Interviewer: The target is a NUDIX hydrolase from Chloroflexales: MTMPDSSDQITPSIFAVGGVIYRCRRRDGKPEILIIKKRNGFWTLPKGRIEPGEHELVALHREMREETGLRVVIIAAGETLIYPIIKGDTLCTKQVHYFLVRAHGGKLRLSKAEKIERARWCTLRVAMERIHNPRLHPVVRWAAHQLGITLPL

The starting design is a 70-residue minibinder: QPVEYQDQEEFLKLAKYLEKRYSPEQVVKFFKKGFKEYEFSDILDFIKNNHSPEYAEKLKKEYERQEALQ

Co-folded model of the target and the binder:
């Protein structure tokens, strides 16, 4: 039995999209991004699976609306995170393509179906402090760079 | 600090899946490659506290062996 590599393309892939949703704060124009807290207690970025036959950009708009209630404008495509998961009894490779998106319409809502307990707009620095998943730190740093924000090392 | 996977249940399922099917040597290599962003001690602590202290110890010894060869 060949041991699968966590990034090996011989395992089945599950494709998803995620969003760094930002807004400009009215009082000073400073960008804030949306972080969500799931019922498991950890802060993260909104993401969701691409449905069969669905284009990833269609999925991005749909998932941001489903997860957060927000409509968005796509600003930039970022990196794809690749990591292993178990779906049912099968080892799969999850691939999550992250985008920088601007909030533009809709109303922020907590999704009960996605187990979202809280949502917060925060600065890029606060997002780095609250998101403890180290896979997401490069995504937040990339978004900060796109938005002209310098973060401490 | 606990291992922060987007779903700790997902990580536990992965750890159990690997234990059932692969040697400690193979599992340590898998985690080193696929979980580079994590300290290996955090992975071990999660397995110790949520699955099997005995298995965590096996993985720890194997990890130390592999690190000594670098």
């Amino acid at each position: 039995m060949t041991m699968p590599d966590s990034s090996d393309q011989i395992t089945p892939s599950i494709f998803a999209v995620g969003g760094v949703i930002y807004r400009c704060r009215r009082r000073d124009g400073k960008p804030e991004i949306l972080i969500i807290k799931k019922r498991n207690g950890f802060w993260t970025l909104p993401k969701g699976r691409i449905e069969p036959g669905e284009h990833e950009l269609v999925a991005l708009h749909r998932e941001m609306r489903e997860e957060t209630g927000l409509r968005v404008v796509i600003i930039a495509a970022g990196e794809t995170l690749i990591y292993p998961i178990i779906k049912g009894d099968t080892l799969c490779t999850k691939q999550v393509h992250y985008f920088l998106v601007r909030a533009h319409g809709g109303k922020l809502r907590l999704s009960k179906a996605e187990k979202i307990e809280r949502a917060r707009w925060c600065t890029l620095r606060v997002a780095m402090e609250r998101i403890h998943n180290p896979r997401l730190h490069p995504v937040v740093r990339w978004a900060a760079h796109q938005l002209g924000i310098t973060l401490p090392l | 600090q606990p291992v922060e996977y987007q779903d700790q249940e997902e990580f536990l399922k992965l750890a159990k899946y690997l234990e059932k099917r692969y040697s400690p040597e193979q599992v340590v290599k898998f985690f080193k490659k696929g979980f580079k962003e994590y300290e290996f001690s955090d992975i071990l602590d999660f397995i110790k506290n949520n699955h099997s202290p005995e298995y965590a110890e096996k993985l720890k010894k194997e990890y130390e062996r592999q690190e000594a060869l670098q």

Where do they meet?

Designer: The binder's opening loop lies by target F42 and H132, and its first helix covers the strand residues P84, I85, I86 and L91. Its second helix and the following loop meet the target's N-terminal segment and N133, P134 and R135. All structures and binding effects here are computed, not measured.

Interviewer: What's the binding outcome of E4N?

Designer: A predicted reduction. Binder E4 rests against target F42 and hydrogen-bonds to H132. Asparagine is shorter and uncharged, and either difference could matter, since the mutant has no reliable pose to inspect.

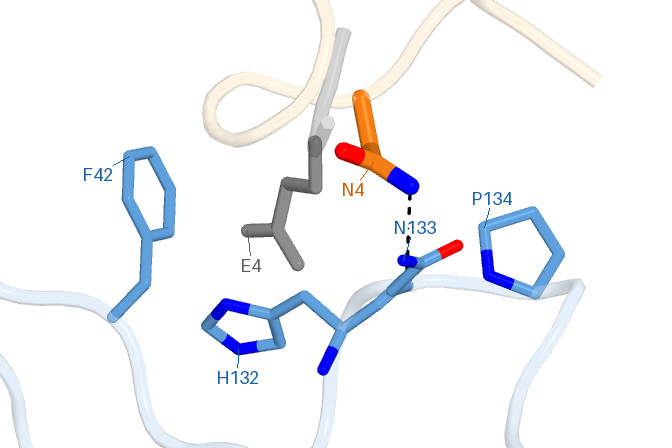
E4N near target F42, H132, N133 and P134, with the old side chain gray, the new one orange and target residues blue. The close-ups each come from a single predicted structure, whose polar contacts are dashed; the text counts only contacts that most of the models share.

Interviewer: Is binding preserved, improved or reduced following F35V?

Designer: Reduced, in the prediction, and the docking becomes uncertain. Binder F35 sits against target P84. Aromatic rings pair well with proline, and valine may be too short to reach it.

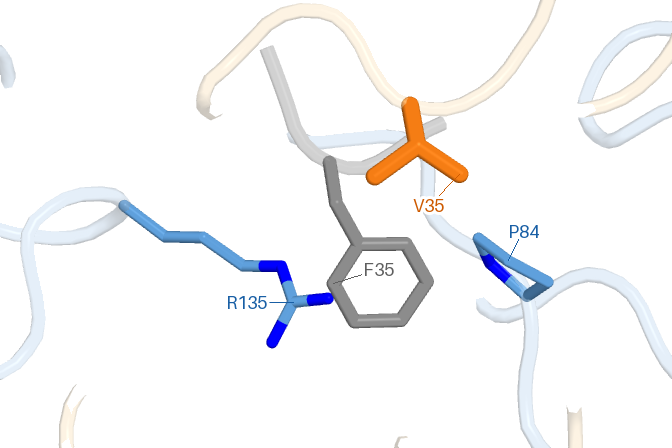
F35V beside target P84 and R135.

Interviewer: Does E10M weaken or strengthen the grip?

Designer: It's predicted to weaken it. Binder E10, in the first helix, leans on target I85. Methionine might seem a natural partner for isoleucine, but no dependable pose emerges, and the original contact doesn't explain why.

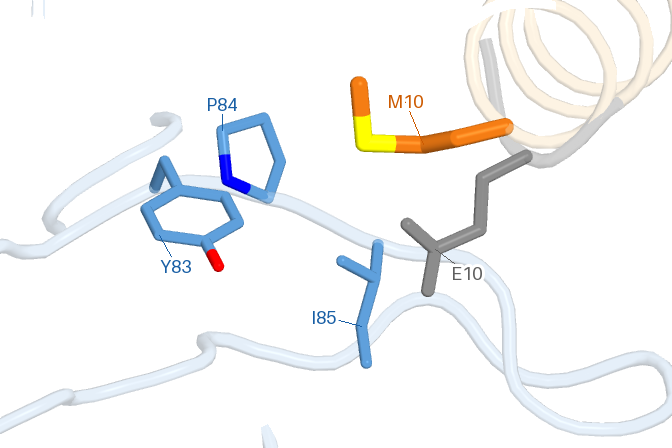
E10M overlaid on the parent's pose, near target Y83, P84 and I85.

Interviewer: Would swapping the parent for R21Q/Y38E improve our hit?

Designer: No, a predicted setback, with no clear docking. Binder R21 has no lasting target contact, whereas Y38 hydrogen-bonds to target N133 and lies against P134 and R135. I suspect the lost ring, though the pair doesn't separate the mutations.

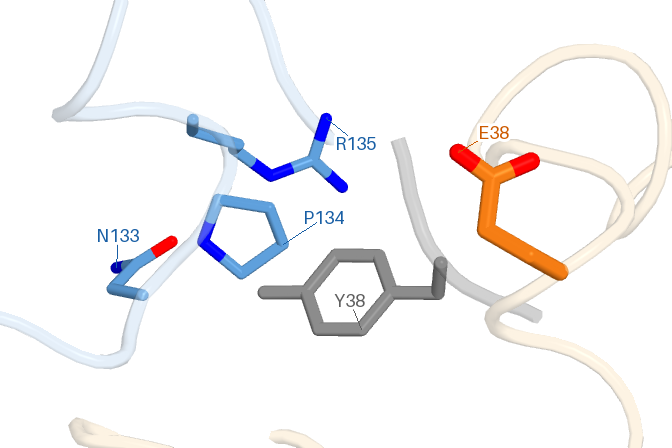
Y38E overlaid on the parent's pose, near target N133, P134 and R135.

Interviewer: Would E4K/E37V bind weaker than the parent, or stronger?

Designer: Weaker, the prediction says, without a trustworthy pose. E4K reverses the charge beside target H132. E37V removes the acid that forms a salt bridge with target R135 and also touches P134. Either could be responsible.

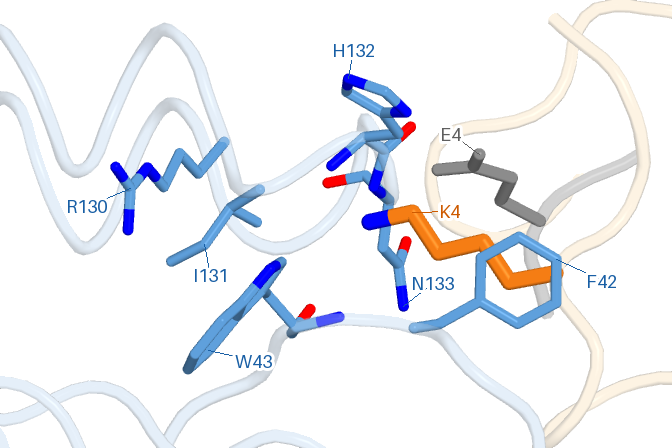
E4K overlaid on the parent's pose, near target F42, W43 and H132.

Interviewer: What comes of Y38H?

Designer: A reduction in predicted binding, again with uncertain placement. Histidine keeps a ring, but perhaps one too small to cover target P134 and R135 while reaching N133.

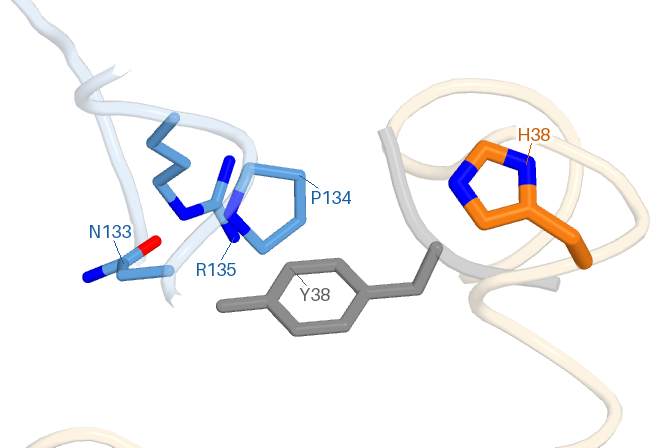
Y38H overlaid on the parent's pose, near target N133, P134 and R135.

Interviewer: And is binding preserved, improved or reduced with Y38M?

Designer: Reduced, as modelled, and the pose is unresolved. Methionine offers nonpolar bulk without tyrosine's flat face or hydroxyl, which suggests this spot needs more than hydrophobicity.

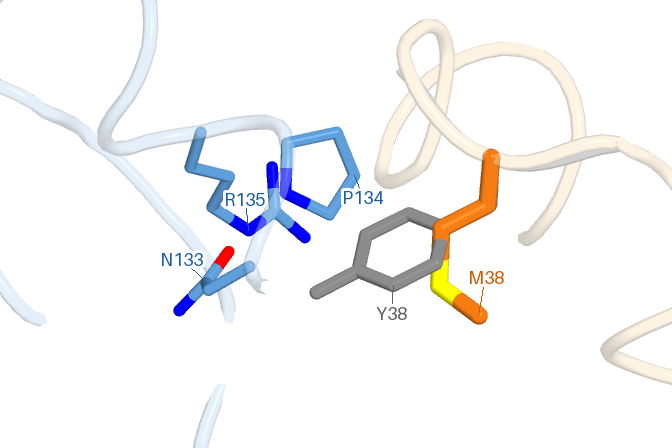
Y38M overlaid on the parent's pose, near target N133, P134 and R135.

Interviewer: Does E4D/Q6N loosen or tighten the grip?

Designer: It's predicted to tighten it, and this mutant becomes the parent. Both loop side chains get shorter. Binder D4 keeps the charge and the contact with target F42, and touches N133 in place of the old H132 bond. Binder Q6 hydrogen-bonds to target N40, T44, K47 and Y83, whereas N6 only grazes target K38. Those losses make the gain hard to explain, and neither mutation can take sole credit.

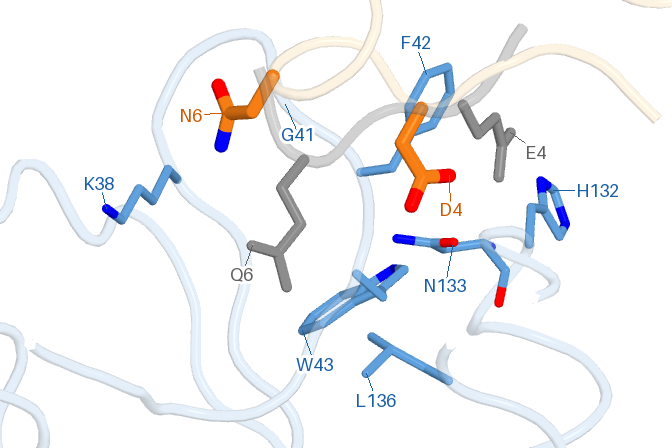
E4D/Q6N near target K38, F42, H132 and N133.

Interviewer: Would Y22F improve on this parent?

Designer: No, a computed setback. Binder Y22, in the loop after the first helix, lies against target M1, M3 and P4. Phenylalanine keeps these and adds T2, so lost packing isn't the explanation. The hydroxyl may suit this backbone-rich stretch.

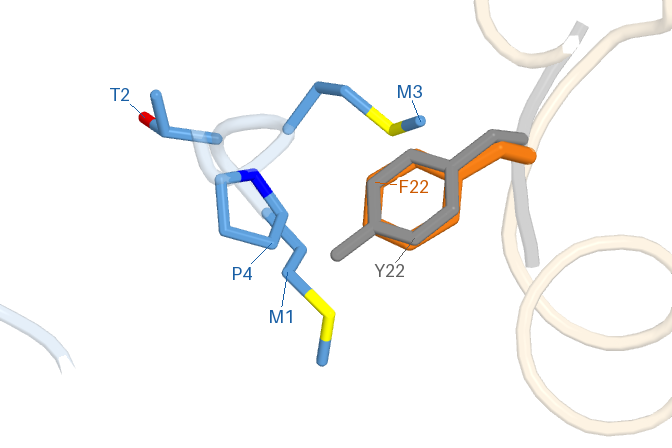
Y22F beside target M1, T2, M3 and P4.

Interviewer: Would G34H bind weaker or stronger?

Designer: Stronger, by prediction, so it's carried forward. Binder G34, ending the second helix, hydrogen-bonds through its backbone to target S6 and R135. Histidine keeps the R135 bond, loses the S6 bond and sets a ring against P84, plausibly filling space glycine leaves empty. Binder N6 also gains a hydrogen bond to target K47.

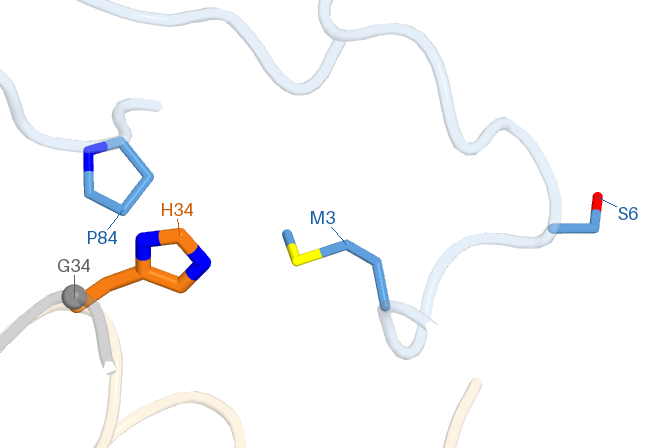
G34H near target M3, S6 and P84.

Interviewer: What's the outcome of N6M?

Designer: A predicted reduction. In this parent, binder N6 hydrogen-bonds to target K47 and Y83. Methionine makes neither bond and just brushes F42, so a polar group probably fits better here. Binder Y22 gains packing and a hydrogen bond at target T2, apparently without compensating.

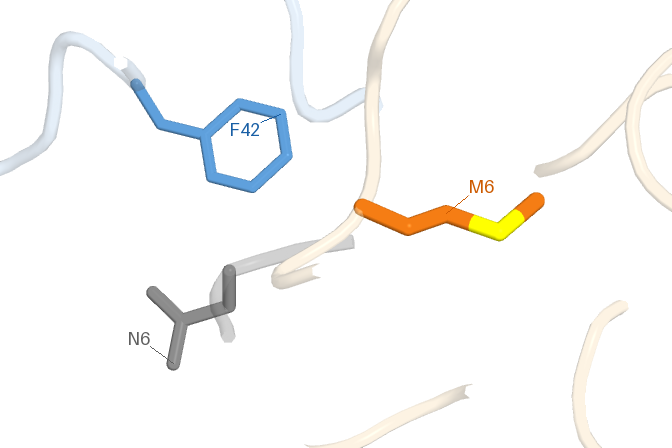
N6M near target F42, with the old binder overlaid on the new pose.

Interviewer: Is binding preserved, improved or reduced after Q1I/D4A?

Designer: Reduced, the models suggest. Binder I1 sits more fully against target H132 than Q1 does. But A4 retains only F42, losing D4's N133 contact and its backbone-to-backbone hydrogen bond with H132. Binder N6 also lets go of target K47. Aspartate may help shape the loop, though both mutations remain suspects.

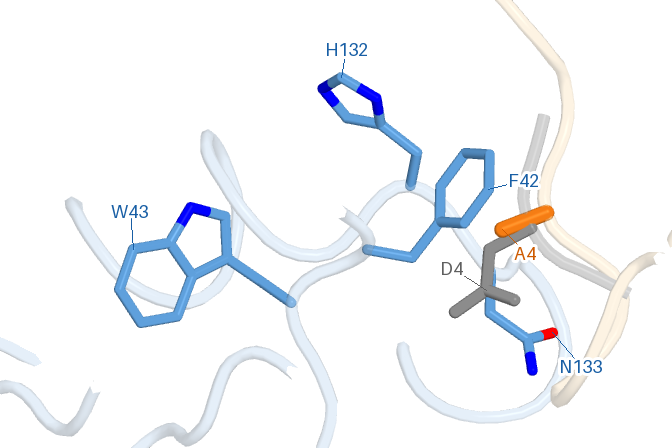
D4A near target F42, W43, H132 and N133.

Interviewer: Does K36P weaken or strengthen the hold?

Designer: It's predicted to weaken it greatly. Neither residue holds a target contact, but proline restricts the backbone and may distort the loop carrying binder F35, E37 and Y38. Y38 comes off target R135, and the D4 bond to target H132 and N6 bond to target K47 disappear. Binder E10 gains contact with target I85 and a salt bridge to K94, seemingly too little to compensate.

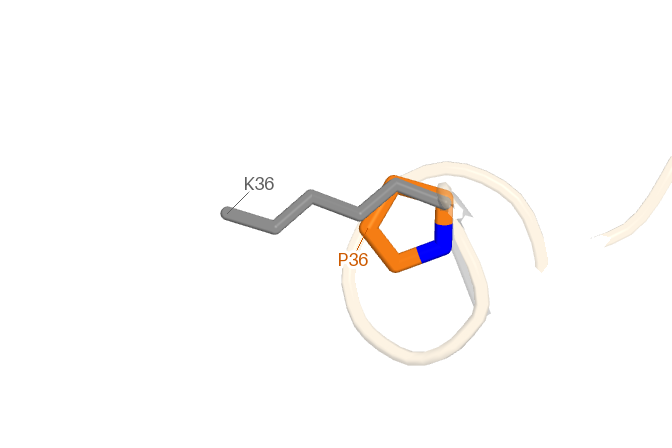
K36P, with no target residue close enough to be drawn.

Interviewer: Would switching to Y17V improve our hit?

Designer: No, it's predicted to be a lateral change, so the parent stays. Binder Y17, in the first helix, covers target I86 and L91, and valine reaches only I86. A new hydrogen bond from binder R21 to the backbone of target D89 may offset that loss.

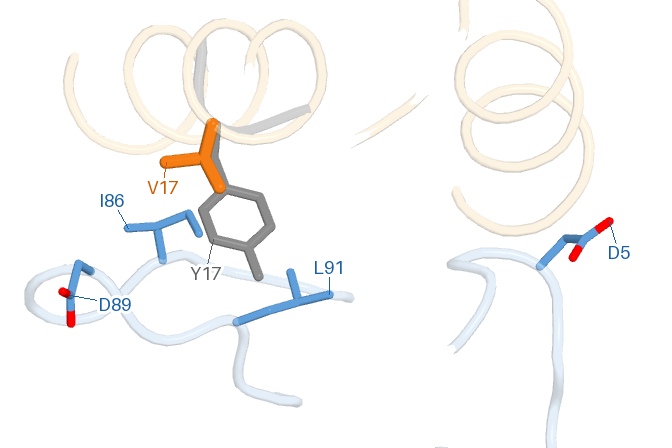
Y17V near target D5, I86, D89 and L91.

Interviewer: Would E25I bind weaker or stronger?

Designer: Probably neither; the predictions are roughly equal, and E25 stays. This second-helix residue only skims target M1, and isoleucine finds no lasting partner, so little seems at stake.

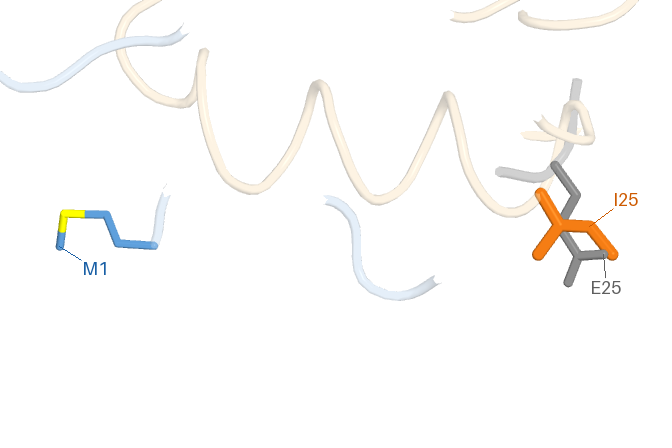
E25I near target M1.

Interviewer: What happens to binding with Y38D?

Designer: A large predicted reduction, with no credible pose. Target R135 might attract an acid, but short aspartate presumably cannot reproduce tyrosine's coverage of P134 and R135 together with its bond to N133.

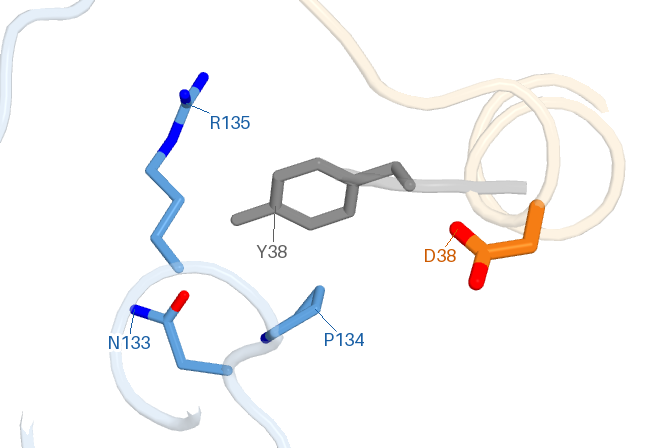
Y38D overlaid on the parent's pose, near target N133, P134 and R135.

Interviewer: Is binding preserved, improved or reduced by Q8N?

Designer: Improved, in the prediction, and the mutation is kept. Both amides rest on target F42 from the first helix. Binder N6 now packs against target Y83 and gives up its K47 bond. The shorter side chain may let the neighbouring loop settle differently, but the contacts offer no clear explanation.

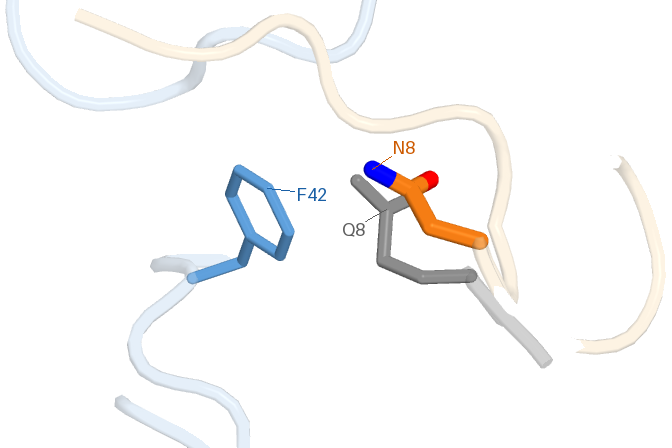
Q8N beside target F42.

Interviewer: Which design is best overall?

Designer: The one carrying E4D/Q6N/Q8N/G34H, predicted to bind far better than the start, with a confidently modelled interface: QPVDYNDNEEFLKLAKYLEKRYSPEQVVKFFKKHFKEYEFSDILDFIKNNHSPEYAEKLKKEYERQEALQ

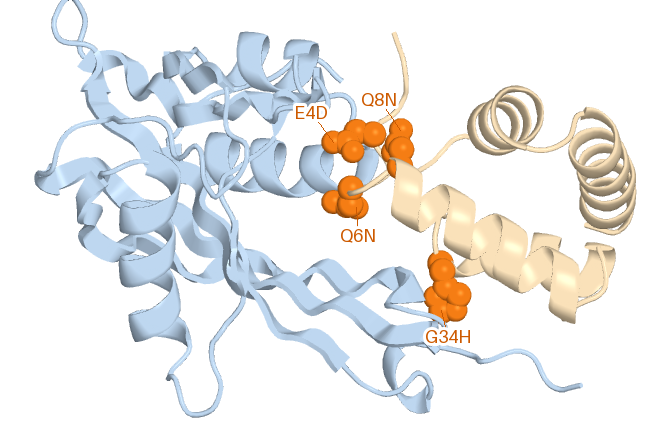
The final complex, with the target pale blue, the binder pale orange and side chains that differ from the start as orange spheres.

Interviewer: So what does this target want from a binder?

Designer: The predictions favor rings around its prolines: binder H34 and F35 at target P84, and Y38 across P134 and R135 with a bond to N133. Binder E37 supplies an acid for R135, although its contribution is never isolated.

Near target F42, H132 and Y83, they favor short polar side chains, with the D4/N6 pair and N8. Binder Y22, hydroxyl included, suits the target's N-terminus, alongside F30 at target M3. Binder L14 and Y17 cover the nonpolar patch around target I86, where valine also serves at 17, while position 25 seems tolerant.

They argue against methionine at binder positions 6 and 10, asparagine at 4 and valine at 35. Above all, they disfavor replacing Y38, especially with aspartate, and putting proline at 36, where a residue that doesn't touch the target can still unsettle those that do.